Designing a nanobody against CutA

The target is the divalent-cation tolerance protein CutA from Pseudomonadota: MVEEADEPVFIYTTFATREAAAQVGGQLVEERVAACVNIYPGMVSIYSWEGTLEQAEEVGMLVKTRRARAEEAVAALERLHPYDTPAVLVIPTSGGSDNYRRWIKAMTEPAAEPPAAMEPGSESGPDGP

The starting nanobody, numbered sequentially along its chain, is: QVQLQESGGGLVQPGGSLRLSCAASGFTIDDYTMSWVRQAPGEGREWVSAIKRNTDNTYYADSVKGRFTIARDNVKNTLYLLMDSLKSDDTAVYYCARNEAKNIMDINRAIWGQGTQVTVSS

Computed backbone of the complex, before any changes:
Amino acid sequence: MVEEADEPVFIYTTFATREAAAQVGGQLVEERVAACVNIYPGMVSIYSWEGTLEQAEEVGMLVKTRRARAEEAVAALERLHPYDTPAVLVIPTSGGSDNYRRWIKAMTEPAAEPPAAMEPGSESGPDGP
Amino acid sequence: QVQLQESGGGLVQPGGSLRLSCAASGFTIDDYTMSWVRQAPGEGREWVSAIKRNTDNTYYADSVKGRFTIARDNVKNTLYLLMDSLKSDDTAVYYCARNEAKNIMDINRAIWGQGTQVTVSS
């Protein structure tokens, strides 16, 4: 049913602010290298940077895509990310809802020709980031 | 000793072009994210552009996007800012900076050059 190339993967990354995460995440969805992103504020990060132990509030982001688009999504994150060396880690999935996995595939295929007609002002998004 | 020396500033008419240079010594320029920052008279410092270490990824403030181009020459160990379509609002002292912050737009942790004056006036 779902081929290996179509299996969902997460890409985990972090940002200093929710605004930065939303700007980058929105671009990934527009480029169709991600089906959606989930943004989680309120995270505390502890790390060493250039020899100094730091503690900072950060925002986590999970990028939902499929294996076939993961390399492109990683490249886009590295290009768009405001950090010098951002966390960008691919996490495989071991399965999931058939309908949700099909939705991820559909949202990460190259954009088709615009549909011939669509009623203005009608918006019905997918339920599930 | 780490040093950054800017040059190439000057007086130019609106719509004109300039190329700024920043000669780096004491370190390999490609090993660090490098930035241009400017300070207009009576204003705070404004981040302008950056090029990320070990990549060709470039970043621009909205106010200069499409008009300015940052470039790095690893052979000459030199950073450039190519400025086209200059406006009076671009008048400022331009500084080369070696970024030492985690966020490439954070100008508060950096090693600075001495700056070069750019003046755009008719």
């Amino acid at each position: 049913m779902v081929e290996e190339a179509d299996e969902p993967v997460f890409i985990y990354t972090t940002f200093a602010t929710r605004e930065a995460a939303a700007q980058v995440g929105g671009q990934l969805v527009e480029e169709r290298v991600a089906a959606c992103v989930n943004i989680y504020p309120g995270m505390v990060s502890i790390y060493s940077w250039e020899g100094t132990l730091e503690q900072a509030e950060e925002v986590g982001m999970l990028v939902k895509t499929r294996r076939a688009r993961a390399e492109e999504a990683v490249a886009a994150l590295e290009r768009l990310h405001p950090y010098d060396t951002p966390a960008v880690l691919v996490i495989p999935t071991s399965g999931g809802s058939d309908n949700y996995r099909r939705w991820i595939k559909a949202m990460t295929e190259p954009a088709a020709e615009p549909p011939a007609a669509m009623e203005p002002g009608s918006e019905s998004g997918p339920d599930g980031p | 000793q780490v040093q950054l020396q800017e040059s190439g500033g000057g007086l130019v008419q609106p719509g004109g072009s300039l190329r700024l240079s920043c000669a780096a010594s004491g370190f390999t320029i490609d090993d660090y994210t490098m930035s241009w920052v400017r300070q207009a008279p009576g204003e705070g410092r404004e981040w302008v552009s950056a090029i990320k270490r070990n990549t060709d990824n470039t970043y621009y403030a909205d106010s200069v996007k499409g008009r300015f181009t940052i470039a790095r020459d690893n052979v000459k160990n030199t950073l450039y800012l190519l400025m086209d379509s200059l406006k009076s609002d671009d008048t400022a002292v331009y500084y080369c900076a070696r970024n030492e912050a985690k966020n490439i737009m954070d100008i508060n942790r950096a090693i600075w050059g001495q700056g070069t004056q750019v003046t755009v006036s008719s």

All structures and binding effects here are computed, not measured.

What happens with K to F at position 52 and R to Y at position 53, in the binder's CDR2? The predicted effect is strongly negative. K52 hydrogen-bonds to the backbone of target E78, H81 and Y83, while R53 forms a salt bridge with target D84. The variant cannot be placed reliably, but neutral aromatic rings are plausibly poor replacements for these charged donors.

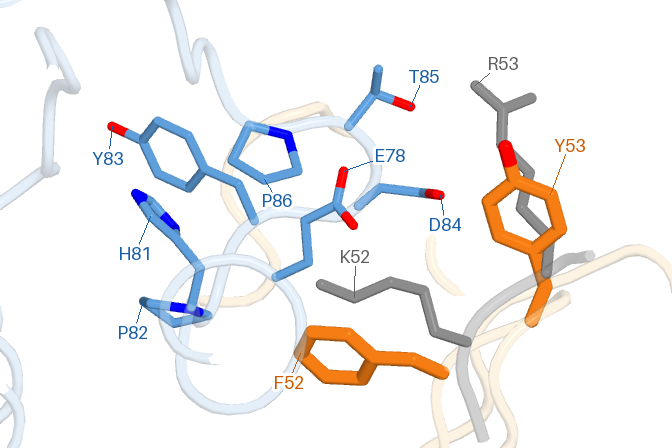
K to F at position 52 and R to Y at position 53 near target E78, H81, Y83 and D84, with old side chains gray, new ones orange and target residues blue. In every panel, a dashed line is a polar contact in that particular model; the discussion ignores those that don't recur across predictions.

How about N to D at position 57 in CDR2 with I to E at position 104 in CDR3? This step is predicted to be strongly negative too. N57 rests against target R79, and I104 against target P82 and D84. The new contacts are uncertain, though a glutamate beside D84 could be repelled.

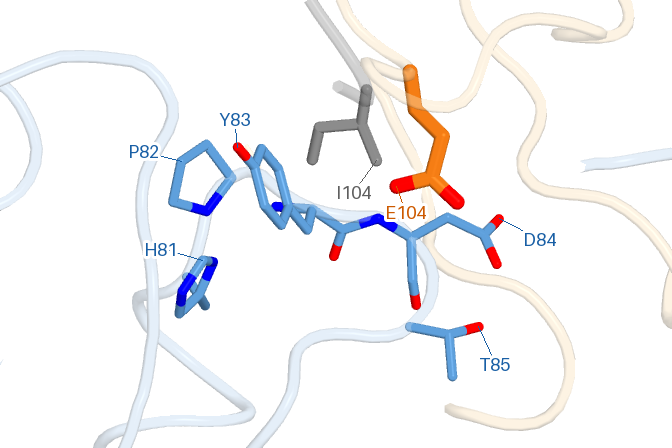
I to E at position 104, overlaid on the earlier design's pose near target P82 and D84.

What follows from K to N at position 52 and A to V at position 101? The prediction is negative, with no dependable structure. A101 only grazes target W49 and D84. Asparagine may be too short to reach the backbone that K52 binds, but either substitution could be responsible.

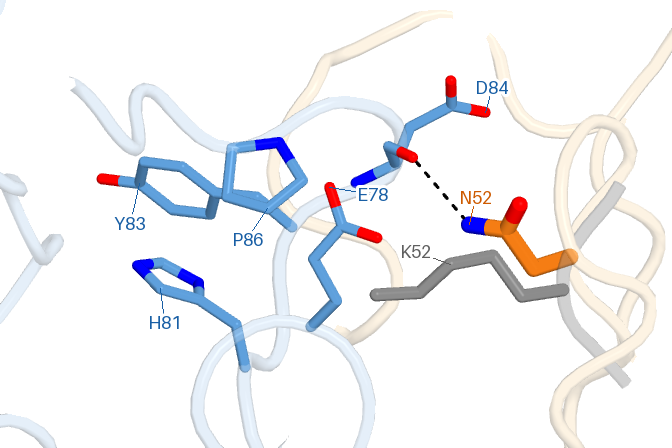
K to N at position 52, near target E78, H81 and Y83.

How does CDR3 take K to Y at position 102 with N to S at position 103? A large negative effect is predicted. K102 lies against target Y47, W49 and Y83 and forms a salt bridge with E58, while N103 also touches Y83. Lysine offers a hydrocarbon stem to the rings and a charged tip to the acid. Tyrosine lacks that charge, a possible explanation, although its placement is unresolved.

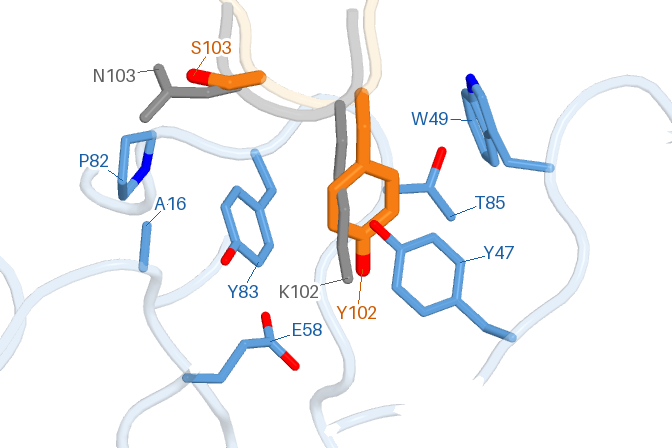
K to Y at position 102 and N to S at position 103, near target Y47, W49, E58 and Y83.

And I to V at position 104 with R to L at position 109, also in CDR3? The predicted effect is negative, and the binding arrangement is unclear. Valine trims the side chain that meets target P82 and D84, while leucine cannot keep the salt bridge from R109 to target E54.

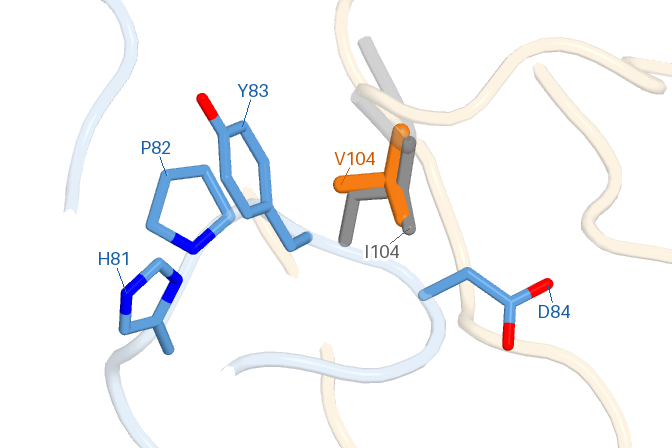
I to V at position 104, near target P82 and D84.

What comes of R to H at position 53 and K to W at position 102? The computed effect is strongly negative. No trustworthy placement emerges, but both substitutions give up a full positive charge, probably costing the salt bridges to target D84 and E58.

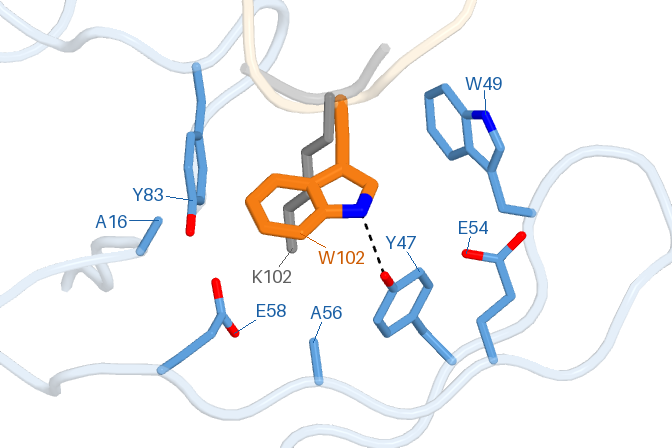
K to W at position 102, near target Y47, W49, E58 and Y83.

What if R to H at position 53 comes with I to T at position 104? This pair has a negative predicted effect, and its contacts remain unknown. Histidine is shorter than arginine and mostly neutral, so it may pair poorly with target D84, while threonine brings a hydroxyl where isoleucine meets target P82.

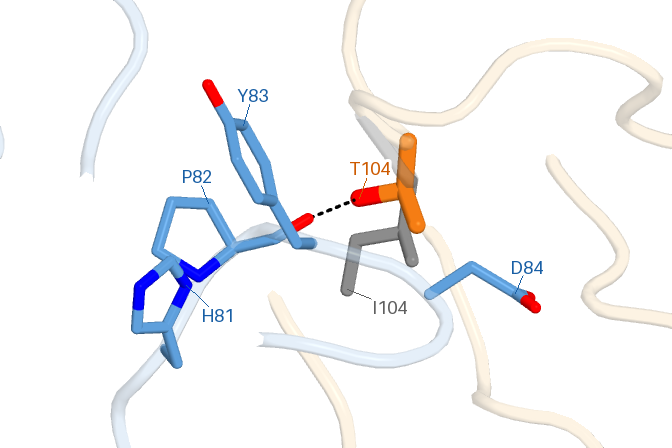
I to T at position 104, near target P82 and D84.

How do R to N at position 53 and K to R at position 102 fare? The prediction is strongly negative, without a reliable model of the complex. Position 102 stays charged, so losing the bridge from R53 to target D84 is a tempting explanation, but arginine's broader tip might also matter near target E58.

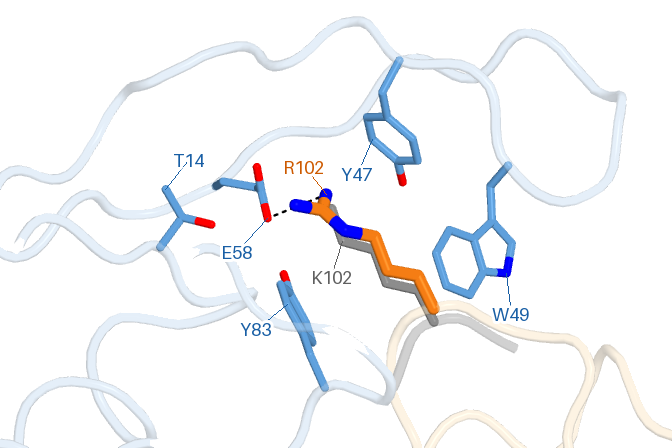
K to R at position 102, near target Y47, W49, E58 and Y83.

What would you expect from Y to E at position 59 in CDR2 and K to M at position 102? The modelled effect is negative. Y59 leans on target R79 and hydrogen-bonds to the helical backbone at E78 and R79. The new geometry is uncertain, but glutamate is ill suited to donating such bonds, and methionine mimics lysine's stem without a charge for target E58.

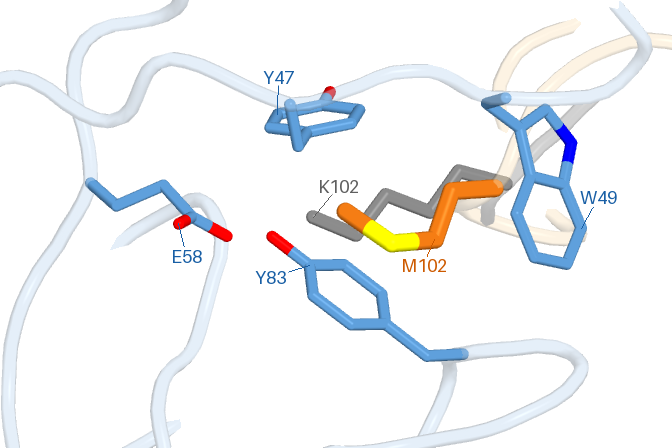
K to M at position 102, near target Y47, W49, E58 and Y83.

Where does K to N at position 52 with I to K at position 104 lead? It leads to a negative prediction and no settled pose. A lysine at 104 might in principle pair with target D84, yet the combination alters both the backbone-binding K52 and the hydrophobic contact with target P82.

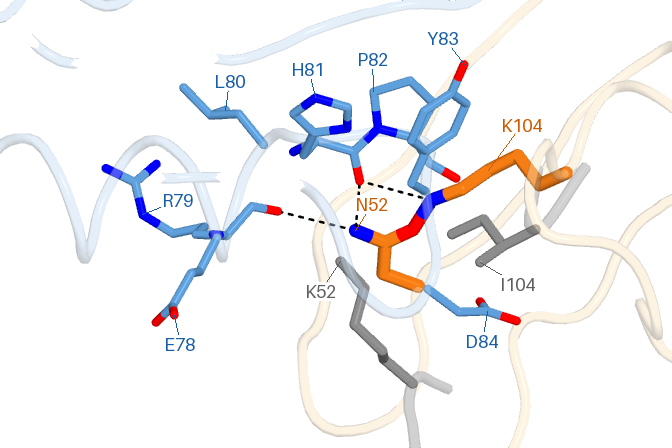
K to N at position 52 and I to K at position 104, along target E78 to D84.

What about T to R at position 33 in CDR1 with N to V at position 103? Again the predicted effect is negative, so the starting nanobody remains the best design so far. T33 hydrogen-bonds to target D84, and N103 sits against target Y83. Arginine may be too long for threonine's place, though there is no firm structure to check.

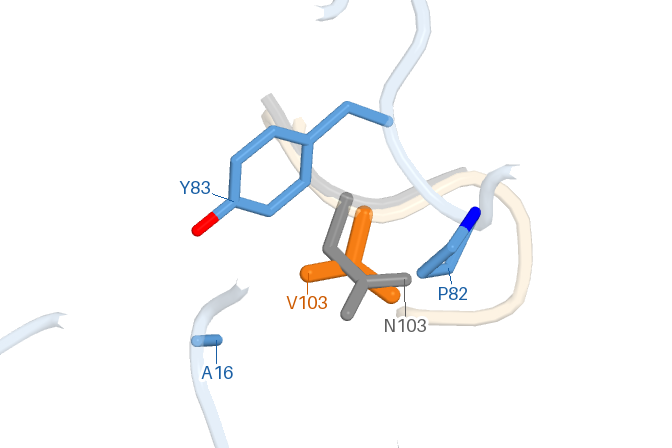
N to V at position 103, near target A16, P82 and Y83.

What do Y to R at position 59 and E to L at position 100 bring? The predicted effect is positive, and both are carried forward. R59 hydrogen-bonds to the backbone of target L80 and H81, where tyrosine used E78 and R79. In CDR3, the backbone hydrogen bond from E100 to target W49 disappears, and L100 merely brushes W49 and E50.

Elsewhere, binder R53 gains a salt bridge to target E50, and R109 a hydrogen bond to target T52. The binder also loses the hydrogen bond from R53 to target T85, along with the packing of N57 against R79 and I104 against P82. Removing an acid near E50 and adding a base may suit this acidic surface, but neither substitution is tested alone.

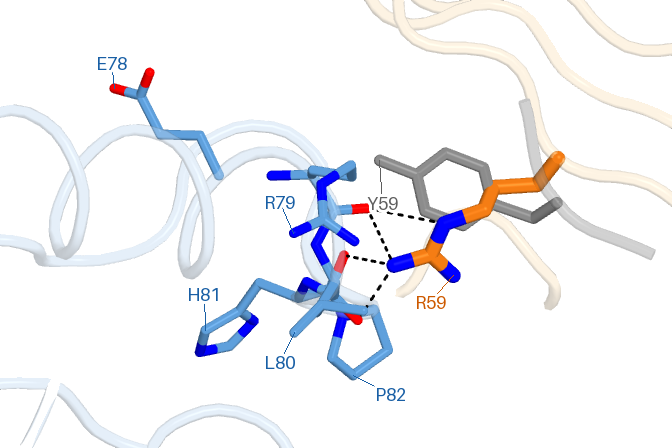
Y to R at position 59, along target E78 to P82.

How does this design respond to A to R at position 101 and I to V at position 104? The prediction is positive, making this the best design so far. Where alanine only skims target W49, R101 forms a salt bridge with E54 on a target strand. V104 keeps the backbone hydrogen bond to target P82 and the contact with D84, and packs against P82 as well. Valine's acceptance here suggests that its earlier setback owed more to losing R109, although the backgrounds differ.

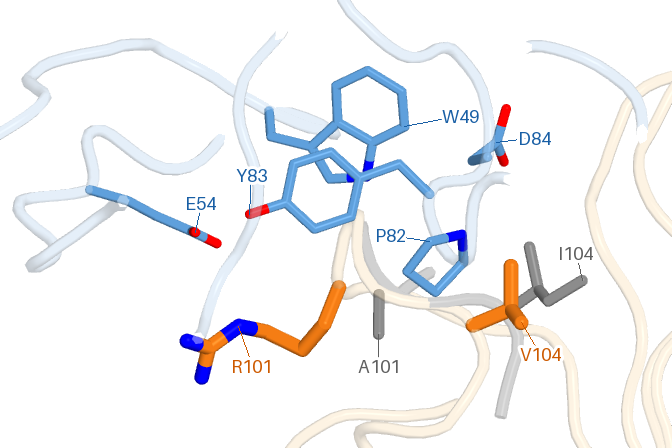
A to R at position 101 and I to V at position 104, near target W49, E54, P82 and D84.

What is the effect of K to R at position 102 with N to K at position 103? It is predicted to be strongly negative, and neither is kept. R102 retains lysine's contacts with target Y47, W49, Y83, E58 and D84. K103 still touches target Y83, and V104 now does too. The contacts do not explain this result, but added positive charge is evidently no guarantee.

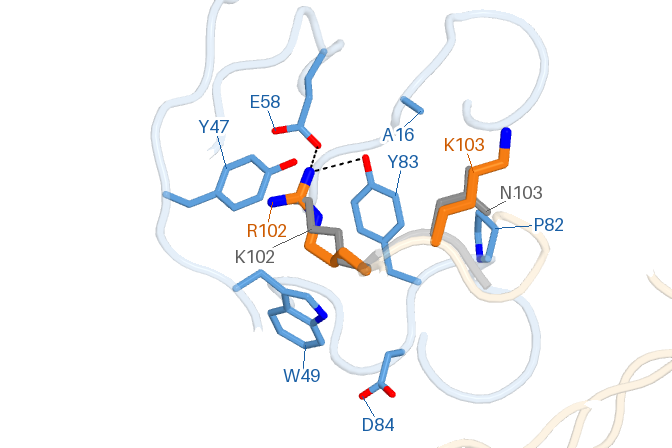
K to R at position 102 and N to K at position 103, near target Y47, W49, E58 and Y83.

And if CDR3 takes R to P at position 101 and M to F at position 105? The computed effect is strongly negative, so the best design so far stands. Proline cannot form the salt bridge to target E54 and may distort the loop, while phenylalanine adds bulk where M105 scarcely reaches target P82. Without a credible pose, these remain possibilities.

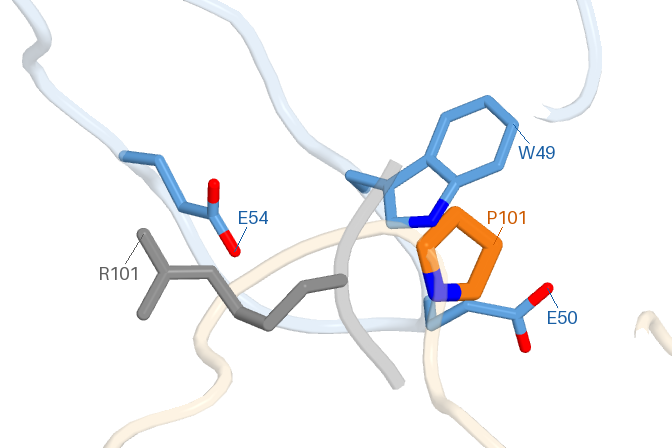
R to P at position 101, overlaid on the earlier design's pose near target W49, E50 and E54.

What results from Y to H at position 32 in CDR1 and R to K at position 59? A positive effect is predicted, and both are kept. Y32 lies against target E50, whereas H32 makes no lasting contact and binder L100 now packs against E50. K59 hydrogen-bonds to the backbone of target R79, replacing arginine's bonds to L80 and H81 and its contact with P82. These exchanges do not clearly account for the gain.

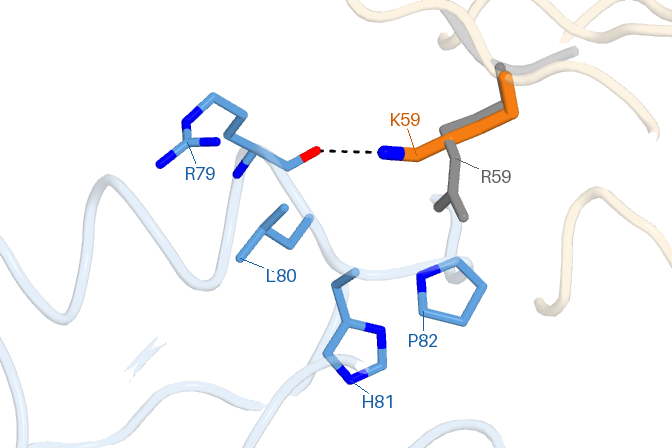
R to K at position 59, near target R79, L80, H81 and P82.

This is the best design overall, carrying H32, K59, L100, R101 and V104. It is predicted to be far better than the start, with moderate confidence in the modelled interface. Its sequence is: QVQLQESGGGLVQPGGSLRLSCAASGFTIDDHTMSWVRQAPGEGREWVSAIKRNTDNTKYADSVKGRFTIARDNVKNTLYLLMDSLKSDDTAVYYCARNLRKNVMDINRAIWGQGTQVTVSS

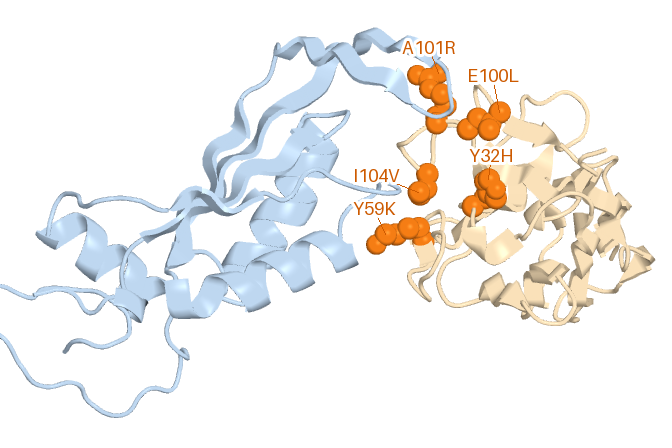
The final complex, with the target pale blue, the binder pale orange and side chains that differ from the start as orange spheres.

So what does CutA want from a binder? The predictions favor basic side chains placed at its acids: binder R53 at target E50 and D84, R101 and R109 at E54, and K102 at E58, with its stem against Y47, W49 and Y83. Along the target helix and loop from E78 to D84, they favor hydrogen-bond donors, with binder K52, N57 and K59 reaching the backbone and the small T33 meeting D84. Packing comes from binder L100 against target E50, N103 against Y83, and a compact hydrophobic V104 against P82 and Y83, while the backbones of binder 102 and 104 pair with that same loop.

The predictions disfavor replacing K52, R53, K102 or N103, removing the charges facing target E54, and putting a polar or charged residue at 104. Because every step pairs substitutions, these preferences are inferences, firmest where different replacements agree, as they do for keeping arginine at 53 and lysine at 102.